Editing a nanobody against a bacterial FeoA-like protein

The nanobody in this tutorial covers a surface made mostly of beta strands, bordered by loops and a short stretch of helix, on a bacterial ferrous iron transporter FeoA-like domain-containing protein. The patch mixes acidic and basic side chains with exposed aromatic and aliphatic ones. All structures and binding outcomes described here come from a prediction model, and none has been measured.

Target sequence: MPITDLTHMKSGESGIVTDLRGGHGMLRRLDALGIRYGARLTKVSGQFMRGPVIVRVGTMQVAIGFGMARHVFVEIERIRAPGIDK

Starting nanobody: EVQVVESGGGLVQPGGSLRLSCAASGFSSSFIINAMAWYRQAPGNQHERVAIIFINGITVYRDSVKGRFTISRDNAKNTGYLQMNSLKSEDTAVYYCATLIRPRTGIGRPEKYWGQGTQVTVSS

Here is the predicted structure of the unmutated complex.
């Protein structure tokens, strides 16, 4: 499955956070938003070029600045018909 | 050159146990194993992730193996393990270890390296 950062995810794609790059402050801010290793998130539509990246984490929608979003790496899940696992 | 080597596969009866090992080598201390994962593929199926363990110890399991399989890692040895208990015929597959390796510092994509696979067969 492809690995990409949040700024390169397509709207509607979901994936599992596989890596987080940054100093203590950035990692703490991401963790406070529920963005941690193994977290599942979905990219919400509506991103402009360098505008905030909107994702859904659990039941929450959160806005992540472009600079921070570039440091969040996700393995993309491909959703198929029921009964097929990816 | 990075090498990933699995071991521990075999033939077991339903309800039995196996322990798989995954050893990674061939990279300098300026790189780290960000995550270690086990995938499996049965004939006629796409591969699927069974379990993954991250450098900070967080684990994620496929629902069908939760409570039966346990993933662990020994960072000092660059080795991961998959303890498989209460095995079922549905668990029959070739099991592959994958490691996500990245530079310790800086911004670079993790790269995934695969082992050659180890057969697990659950049959009477």

Residues are numbered sequentially along each chain, not by an antibody scheme. At the start, the binder's CDR2 lies against target Thr18 and Tyr37, while its CDR3 reaches target Asp19, Arg21 and Phe73. Binder Tyr39 and Arg49 in the framework join binder Lys112 around target Glu75. Each round edits the baseline, meaning the best nanobody so far.

Round 1 tests N34S/F54M, which is expected to enhance affinity greatly. In CDR1, Ser34 gives up the asparagine's hydrogen bond to the backbone of target Thr18. In CDR2, Met54 keeps the phenylalanine's contacts with target Thr18 and Tyr37 but leaves Gly38, and binder Val60 now meets target Ile16. Slimmer side chains may let the surfaces settle together, though neither edit can be credited alone. This becomes the baseline.

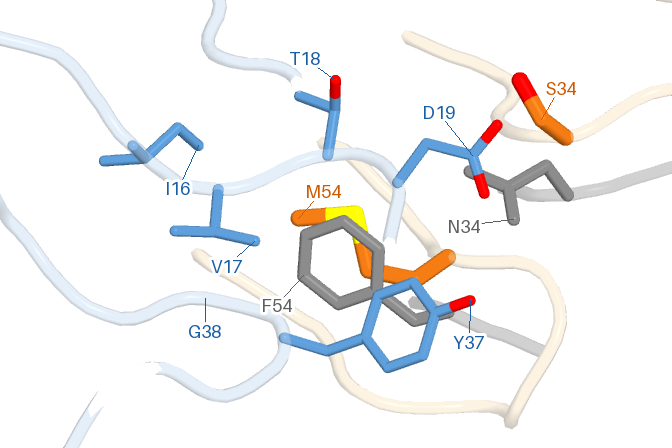
N34S/F54M near target Thr18, Asp19 and Tyr37, with old side chains in gray, new ones in orange and target residues in blue. Dashes in these pictures mark polar contacts in a single prediction; the text follows the consensus of the predictions, so the two can differ.

Round 2 brings I107L/G108S to CDR3, and the pair is expected to enhance affinity. Leu107 retains the isoleucine's contacts with target Arg21 and His71 and adds Arg70, suggesting a better fit against the helix. Ser108 makes the same backbone hydrogen bond to target Arg21 as glycine. Both edits are carried forward.

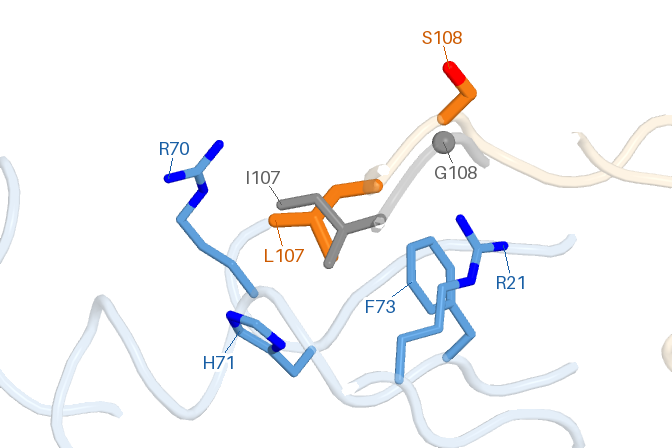
I107L/G108S beside target Arg21, Arg70, His71 and Phe73.

In round 3, N56W/L107S is expected to reduce affinity. Trp56 rests on target Tyr37 just as the asparagine does, but Ser107 loses the leucine's close fit with target Arg21, Arg70 and His71. Serine is probably too small and polar to cover that patch. The baseline stands.

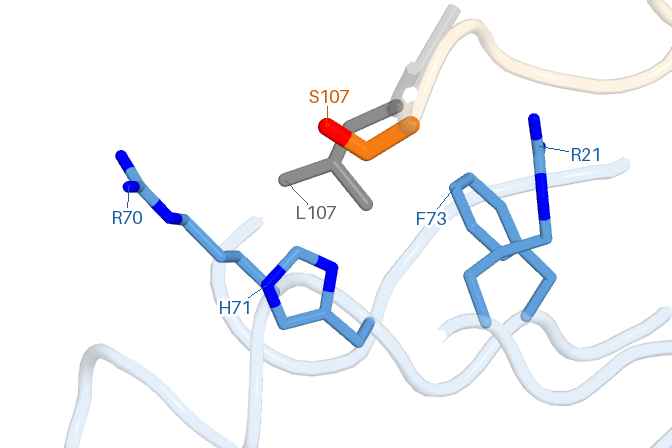
L107S with target Arg21, Arg70 and His71.

Round 4 tries M54H/R102E, which is expected to reduce affinity sharply. The variant cannot be placed reliably, so its contacts are unknown. In the baseline, binder Arg102 forms a salt bridge with target Asp19, which glutamate would plausibly repel. Losing binder Met54 may also matter, and neither edit is kept.

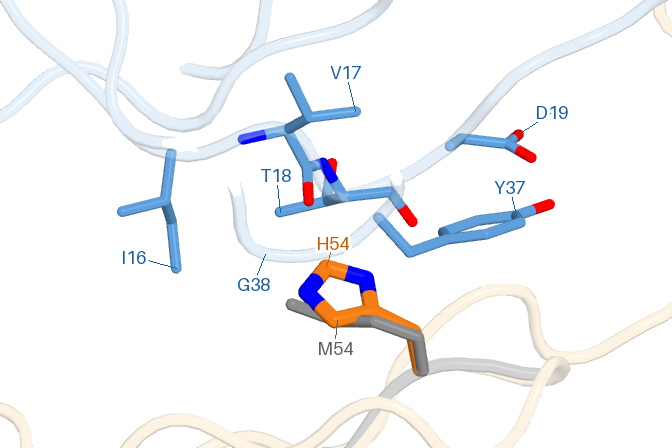
M54H laid onto the earlier design's pose, near target Thr18 and Tyr37.

L107Q/P110Q, in round 5, is expected to reduce affinity greatly. Gln107 only grazes target Arg70, and Gln110 trades the proline's nonpolar contacts with target Ile3 and Phe73 for a hydrogen bond to Thr18. The binder shifts, and the new bond apparently cannot repay the lost packing.

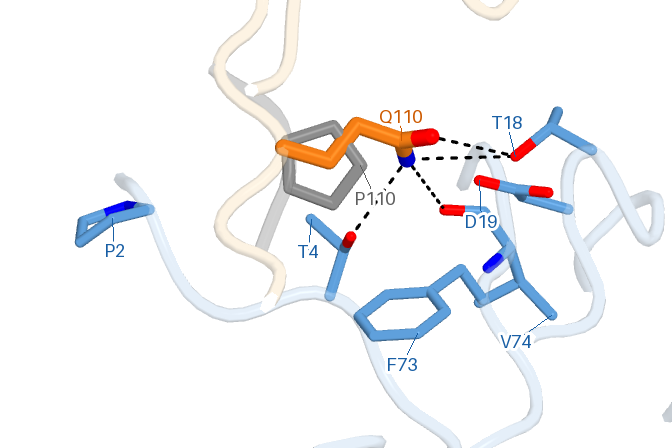
P110Q near target Thr18 and Phe73, with the old binder laid onto the new pose.

Round 6 introduces A35Y/N56R, expected to reduce affinity by a wide margin. Where alanine hardly reaches the target, Tyr35 presses against target Thr18 and hydrogen bonds to Glu75. Arg56 stays on target Tyr37. Elsewhere, contacts with target Ile3, Ile16 and Asp19 are lost, so the added bulk may unsettle the surrounding fit.

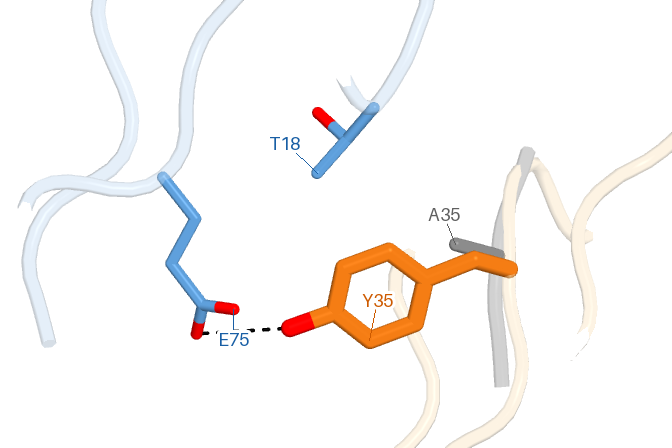
A35Y beside target Thr18 and Glu75.

With I55V/P110I, round 7 is expected to reduce affinity. Val55 still touches target Tyr37, and Ile110 keeps the proline's partners while adding target Asp19. However, binder Arg109 loses its packing and hydrogen bond with target Ile3. Proline's rigid ring may help hold this part of CDR3 in shape.

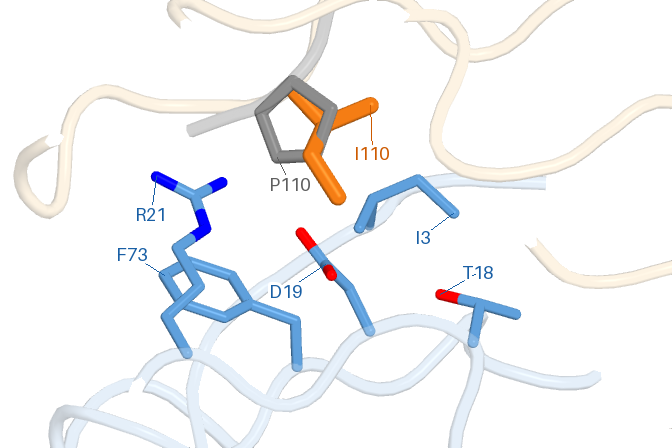
P110I among target Ile3, Asp19 and Phe73.

Round 8 combines R102W/L107Q and is expected to reduce affinity steeply. Trp102 replaces the salt bridge to target Asp19 with a hydrogen bond and packing, while Gln107 finds no lasting partner. Binder Gly106 and Ser108 also lose their backbone hydrogen bonds to target Arg21, suggesting that this stretch of the loop lifts away.

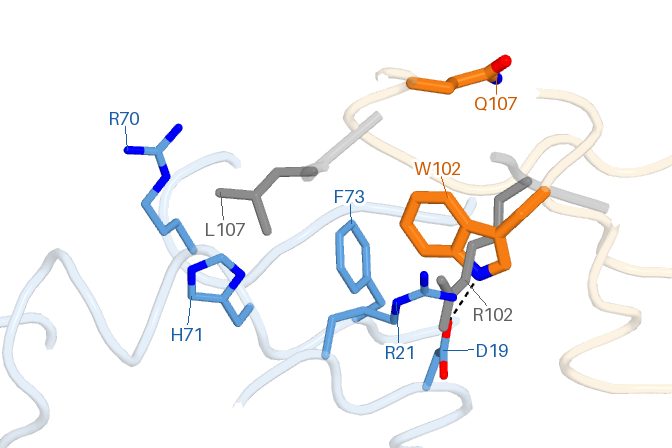
R102W/L107Q with target Asp19, Arg21, His71 and Phe73.

The round 9 pair, V60S/K112Q, is expected to reduce affinity. Ser60 retains little of the valine's contact with target Ile16. Gln112 preserves the lysine's hydrogen bond to the backbone of target Met1 but, being neutral, cannot form its salt bridge with Glu75. Either loss could explain the result.

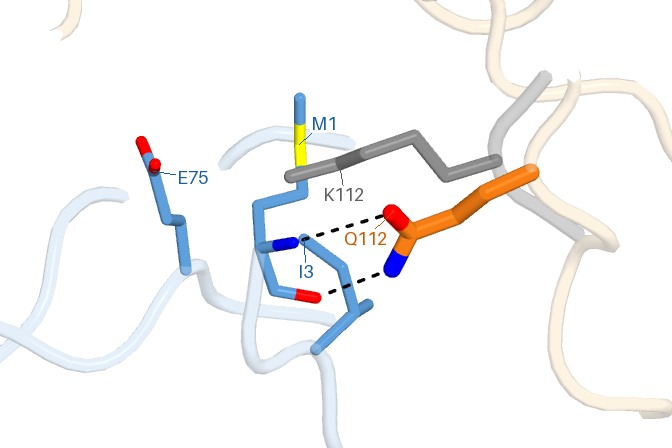
K112Q near target Met1, Ile3 and Glu75.

Round 10 makes the edits I58L/R102Y, which are expected to reduce affinity greatly. No dependable arrangement of the complex emerges. The baseline has binder Ile58 against target Tyr37 and binder Arg102 paired with target Asp19, so removing the positive charge is a plausible but unproven cause.

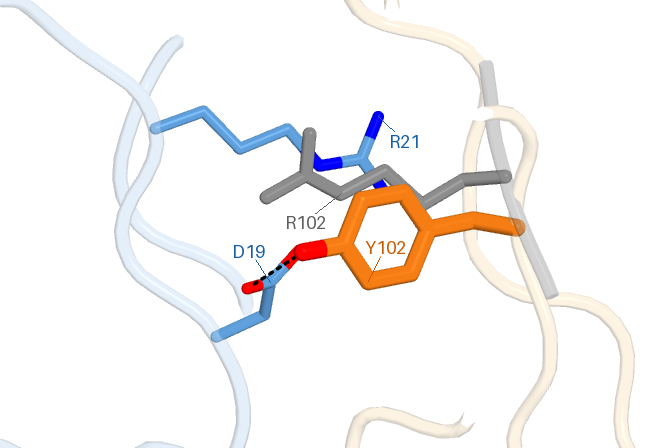
R102Y with target Asp19 and Arg21.

In round 11, L100H/R109N is expected to enhance affinity. His100 keeps the leucine's contact with target Ile3 and also reaches Thr18. Asn109 gives up the arginine's packing against target Ile3 but holds the hydrogen bond to its backbone. The gain may reflect broader contact at position 100 or less positive charge near target Arg21. Both edits join the baseline.

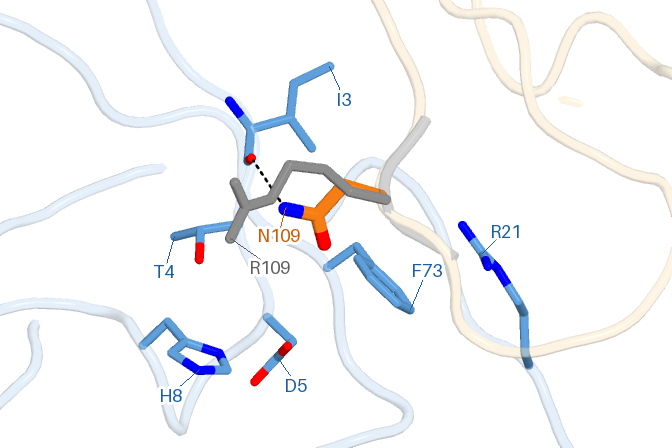
R109N near target Ile3, Thr4, Asp5 and Arg21.

Round 12 tests S34P/I55E, expected to leave affinity about the same. Pro34 touches target Asp19 as serine does. Glu55 lets go of target Tyr37, while binder Ile52 gains contact with target Ile16. The contact at position 55 seems dispensable in this pairing, and the baseline is unchanged.

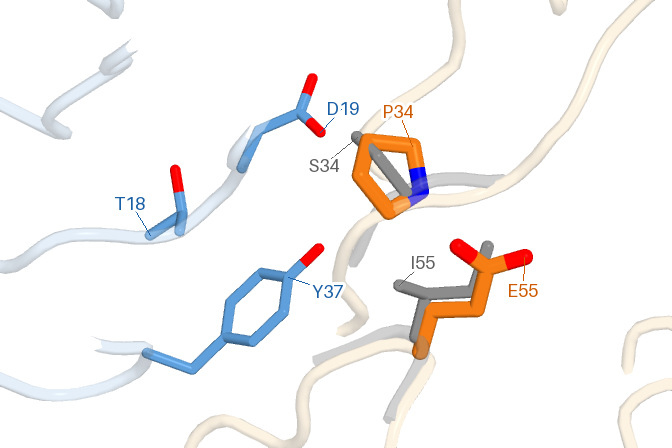
S34P/I55E with target Thr18, Asp19 and Tyr37.

S108W/K112N follows in round 13 and is expected to reduce affinity. Trp108 maintains the hydrogen bond to target Arg21, which uses the binder's backbone. Asn112 only skims target Met1, Ile3 and Glu75, losing the lysine's hydrogen bond, packing and salt bridge. That loss is the likelier cause, although the edits are not tested apart.

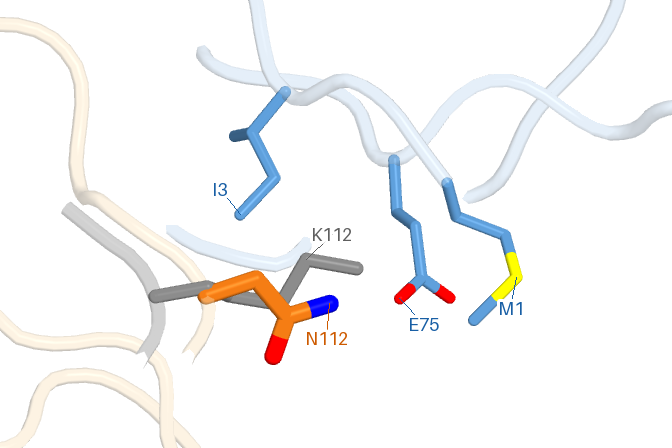
K112N beside target Met1, Ile3 and Glu75.

For round 14, S34R/I55V is expected to make little difference to affinity. Compared with serine, Arg34 adds a salt bridge to target Asp19 and a hydrogen bond to Tyr37. Val55 remains on target Tyr37, while binder Leu107 slips off target Arg70. Gains and losses may cancel, and the edits are not kept.

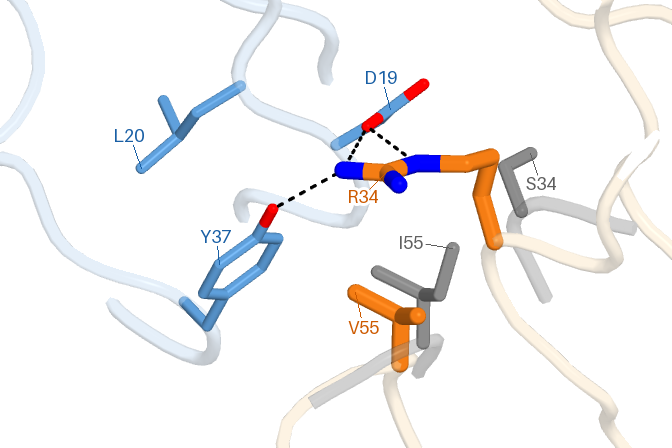
S34R/I55V near target Asp19, Leu20 and Tyr37.

Round 15 applies M54V/L107E, which is expected to reduce affinity severely. Val54 keeps the methionine's partners, but Glu107 abandons target Arg70, His71 and Phe73 and scarcely reaches Arg21. Binder Arg49 also loses its salt bridge to target Glu75. Despite the nearby target arginines, position 107 seems to need nonpolar bulk more than an opposite charge.

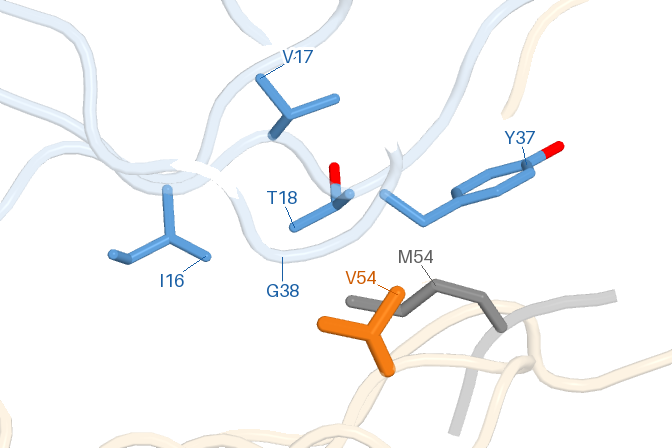
M54V against target Thr18 and Tyr37.

In round 16, R102K/S108N is expected to reduce affinity. Lys102 still forms the salt bridge to target Asp19, and Asn108 keeps the backbone hydrogen bond to target Arg21. The arginine's packing against target Arg21 disappears, so its flat guanidinium group may offer something beyond charge.

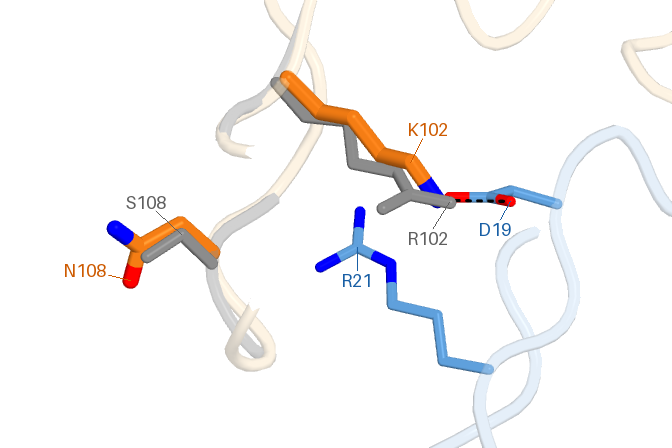
R102K/S108N beside target Asp19 and Arg21.

Round 17 places I52F/M54L in CDR2, a pair expected to reduce affinity greatly. Phe52 lies against target Thr18 and Glu75, which the isoleucine only brushes, and Leu54 stays on target Thr18 and Tyr37. Binder Arg49 loses contact with target Ile16. Crowding is possible, but the contacts do not explain so large a drop.

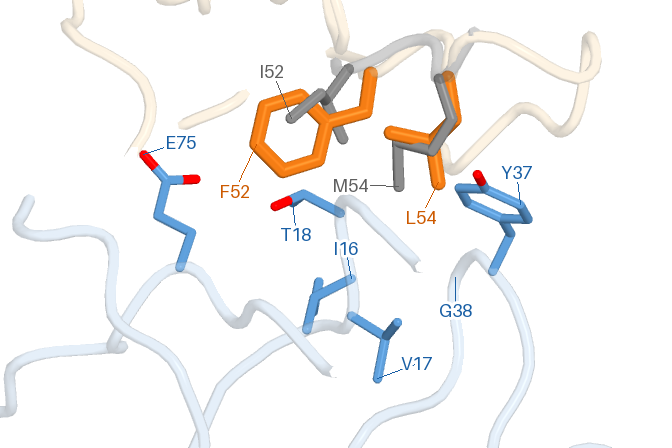
I52F/M54L with target Ile16, Thr18, Tyr37 and Glu75.

The edits of round 18, R102K/K112F, are expected to reduce affinity sharply. Lys102 again pairs with target Asp19. Phe112 touches target Met1 and Ile3 but loses the lysine's hydrogen bond and its salt bridge to Glu75. Binder Asn109 also loses its bond to target Ile3, and nonpolar contact appears a poor substitute for these links.

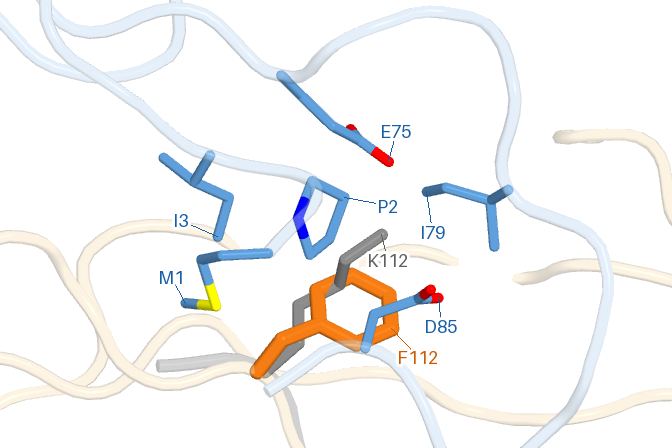
K112F near target Met1, Ile3 and Glu75, with the old binder laid onto the new pose.

Round 19 tries R102K/N109M, which is expected to reduce affinity. Lys102 keeps the salt bridge without the arginine's packing. Met109 exchanges the hydrogen bond to target Ile3 for contacts with Thr4 and Phe73, while binder Leu107 leaves target Phe73. Either edit could be responsible, and the baseline stands.

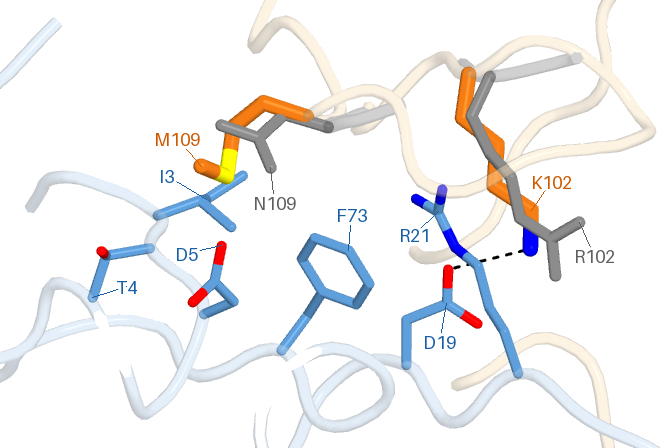
R102K/N109M among target Ile3, Thr4, Asp19 and Phe73.

The best design overall is the baseline from round 11, carrying N34S/F54M/L100H/I107L/G108S/R109N. Together, these edits are expected to enhance affinity greatly over the start, and the interface is predicted with confidence.

Final nanobody: EVQVVESGGGLVQPGGSLRLSCAASGFSSSFIISAMAWYRQAPGNQHERVAIIMINGITVYRDSVKGRFTISRDNAKNTGYLQMNSLKSEDTAVYYCATHIRPRTGLSNPEKYWGQGTQVTVSS

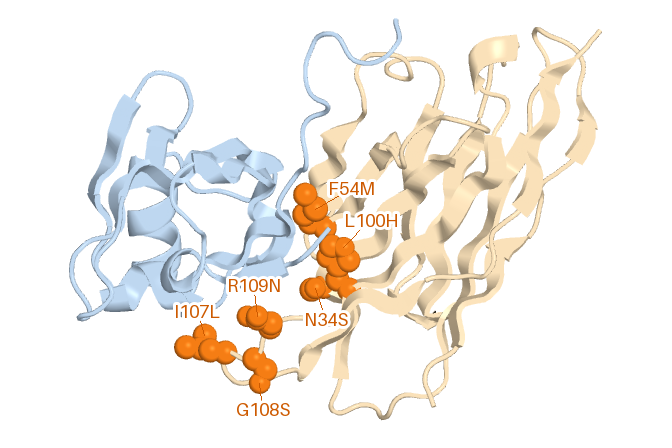
The whole final complex, with the target in pale blue, the binder in pale orange and side chains that differ from the start as orange spheres.

Because the edits come in pairs, preferences at single positions are inferences. The predictions favor a CDR3 with Arg102 facing target Asp19 and Arg21, a nonpolar Leu107 covering target Arg21, Arg70, His71 and Phe73, and a long, positive Lys112 linking target Met1 and Glu75. Around target Ile3, they favor binder His100, Pro110 and an Asn109 that hydrogen bonds to the target's backbone. Outside CDR3, the preferred design puts a flexible Met54 on target Thr18 and Tyr37 and retains the unedited framework residues Tyr39 and Arg49 at target Glu75. Binder positions 34 and 55 appear more tolerant.

The predictions disfavor replacing binder Arg102, even with lysine, as well as polar residues at position 107, neutral ones at 112 and the loss of Pro110. Large aromatic side chains at binder positions 35 and 52 also look best avoided, since variants carrying them fare poorly despite their added contacts.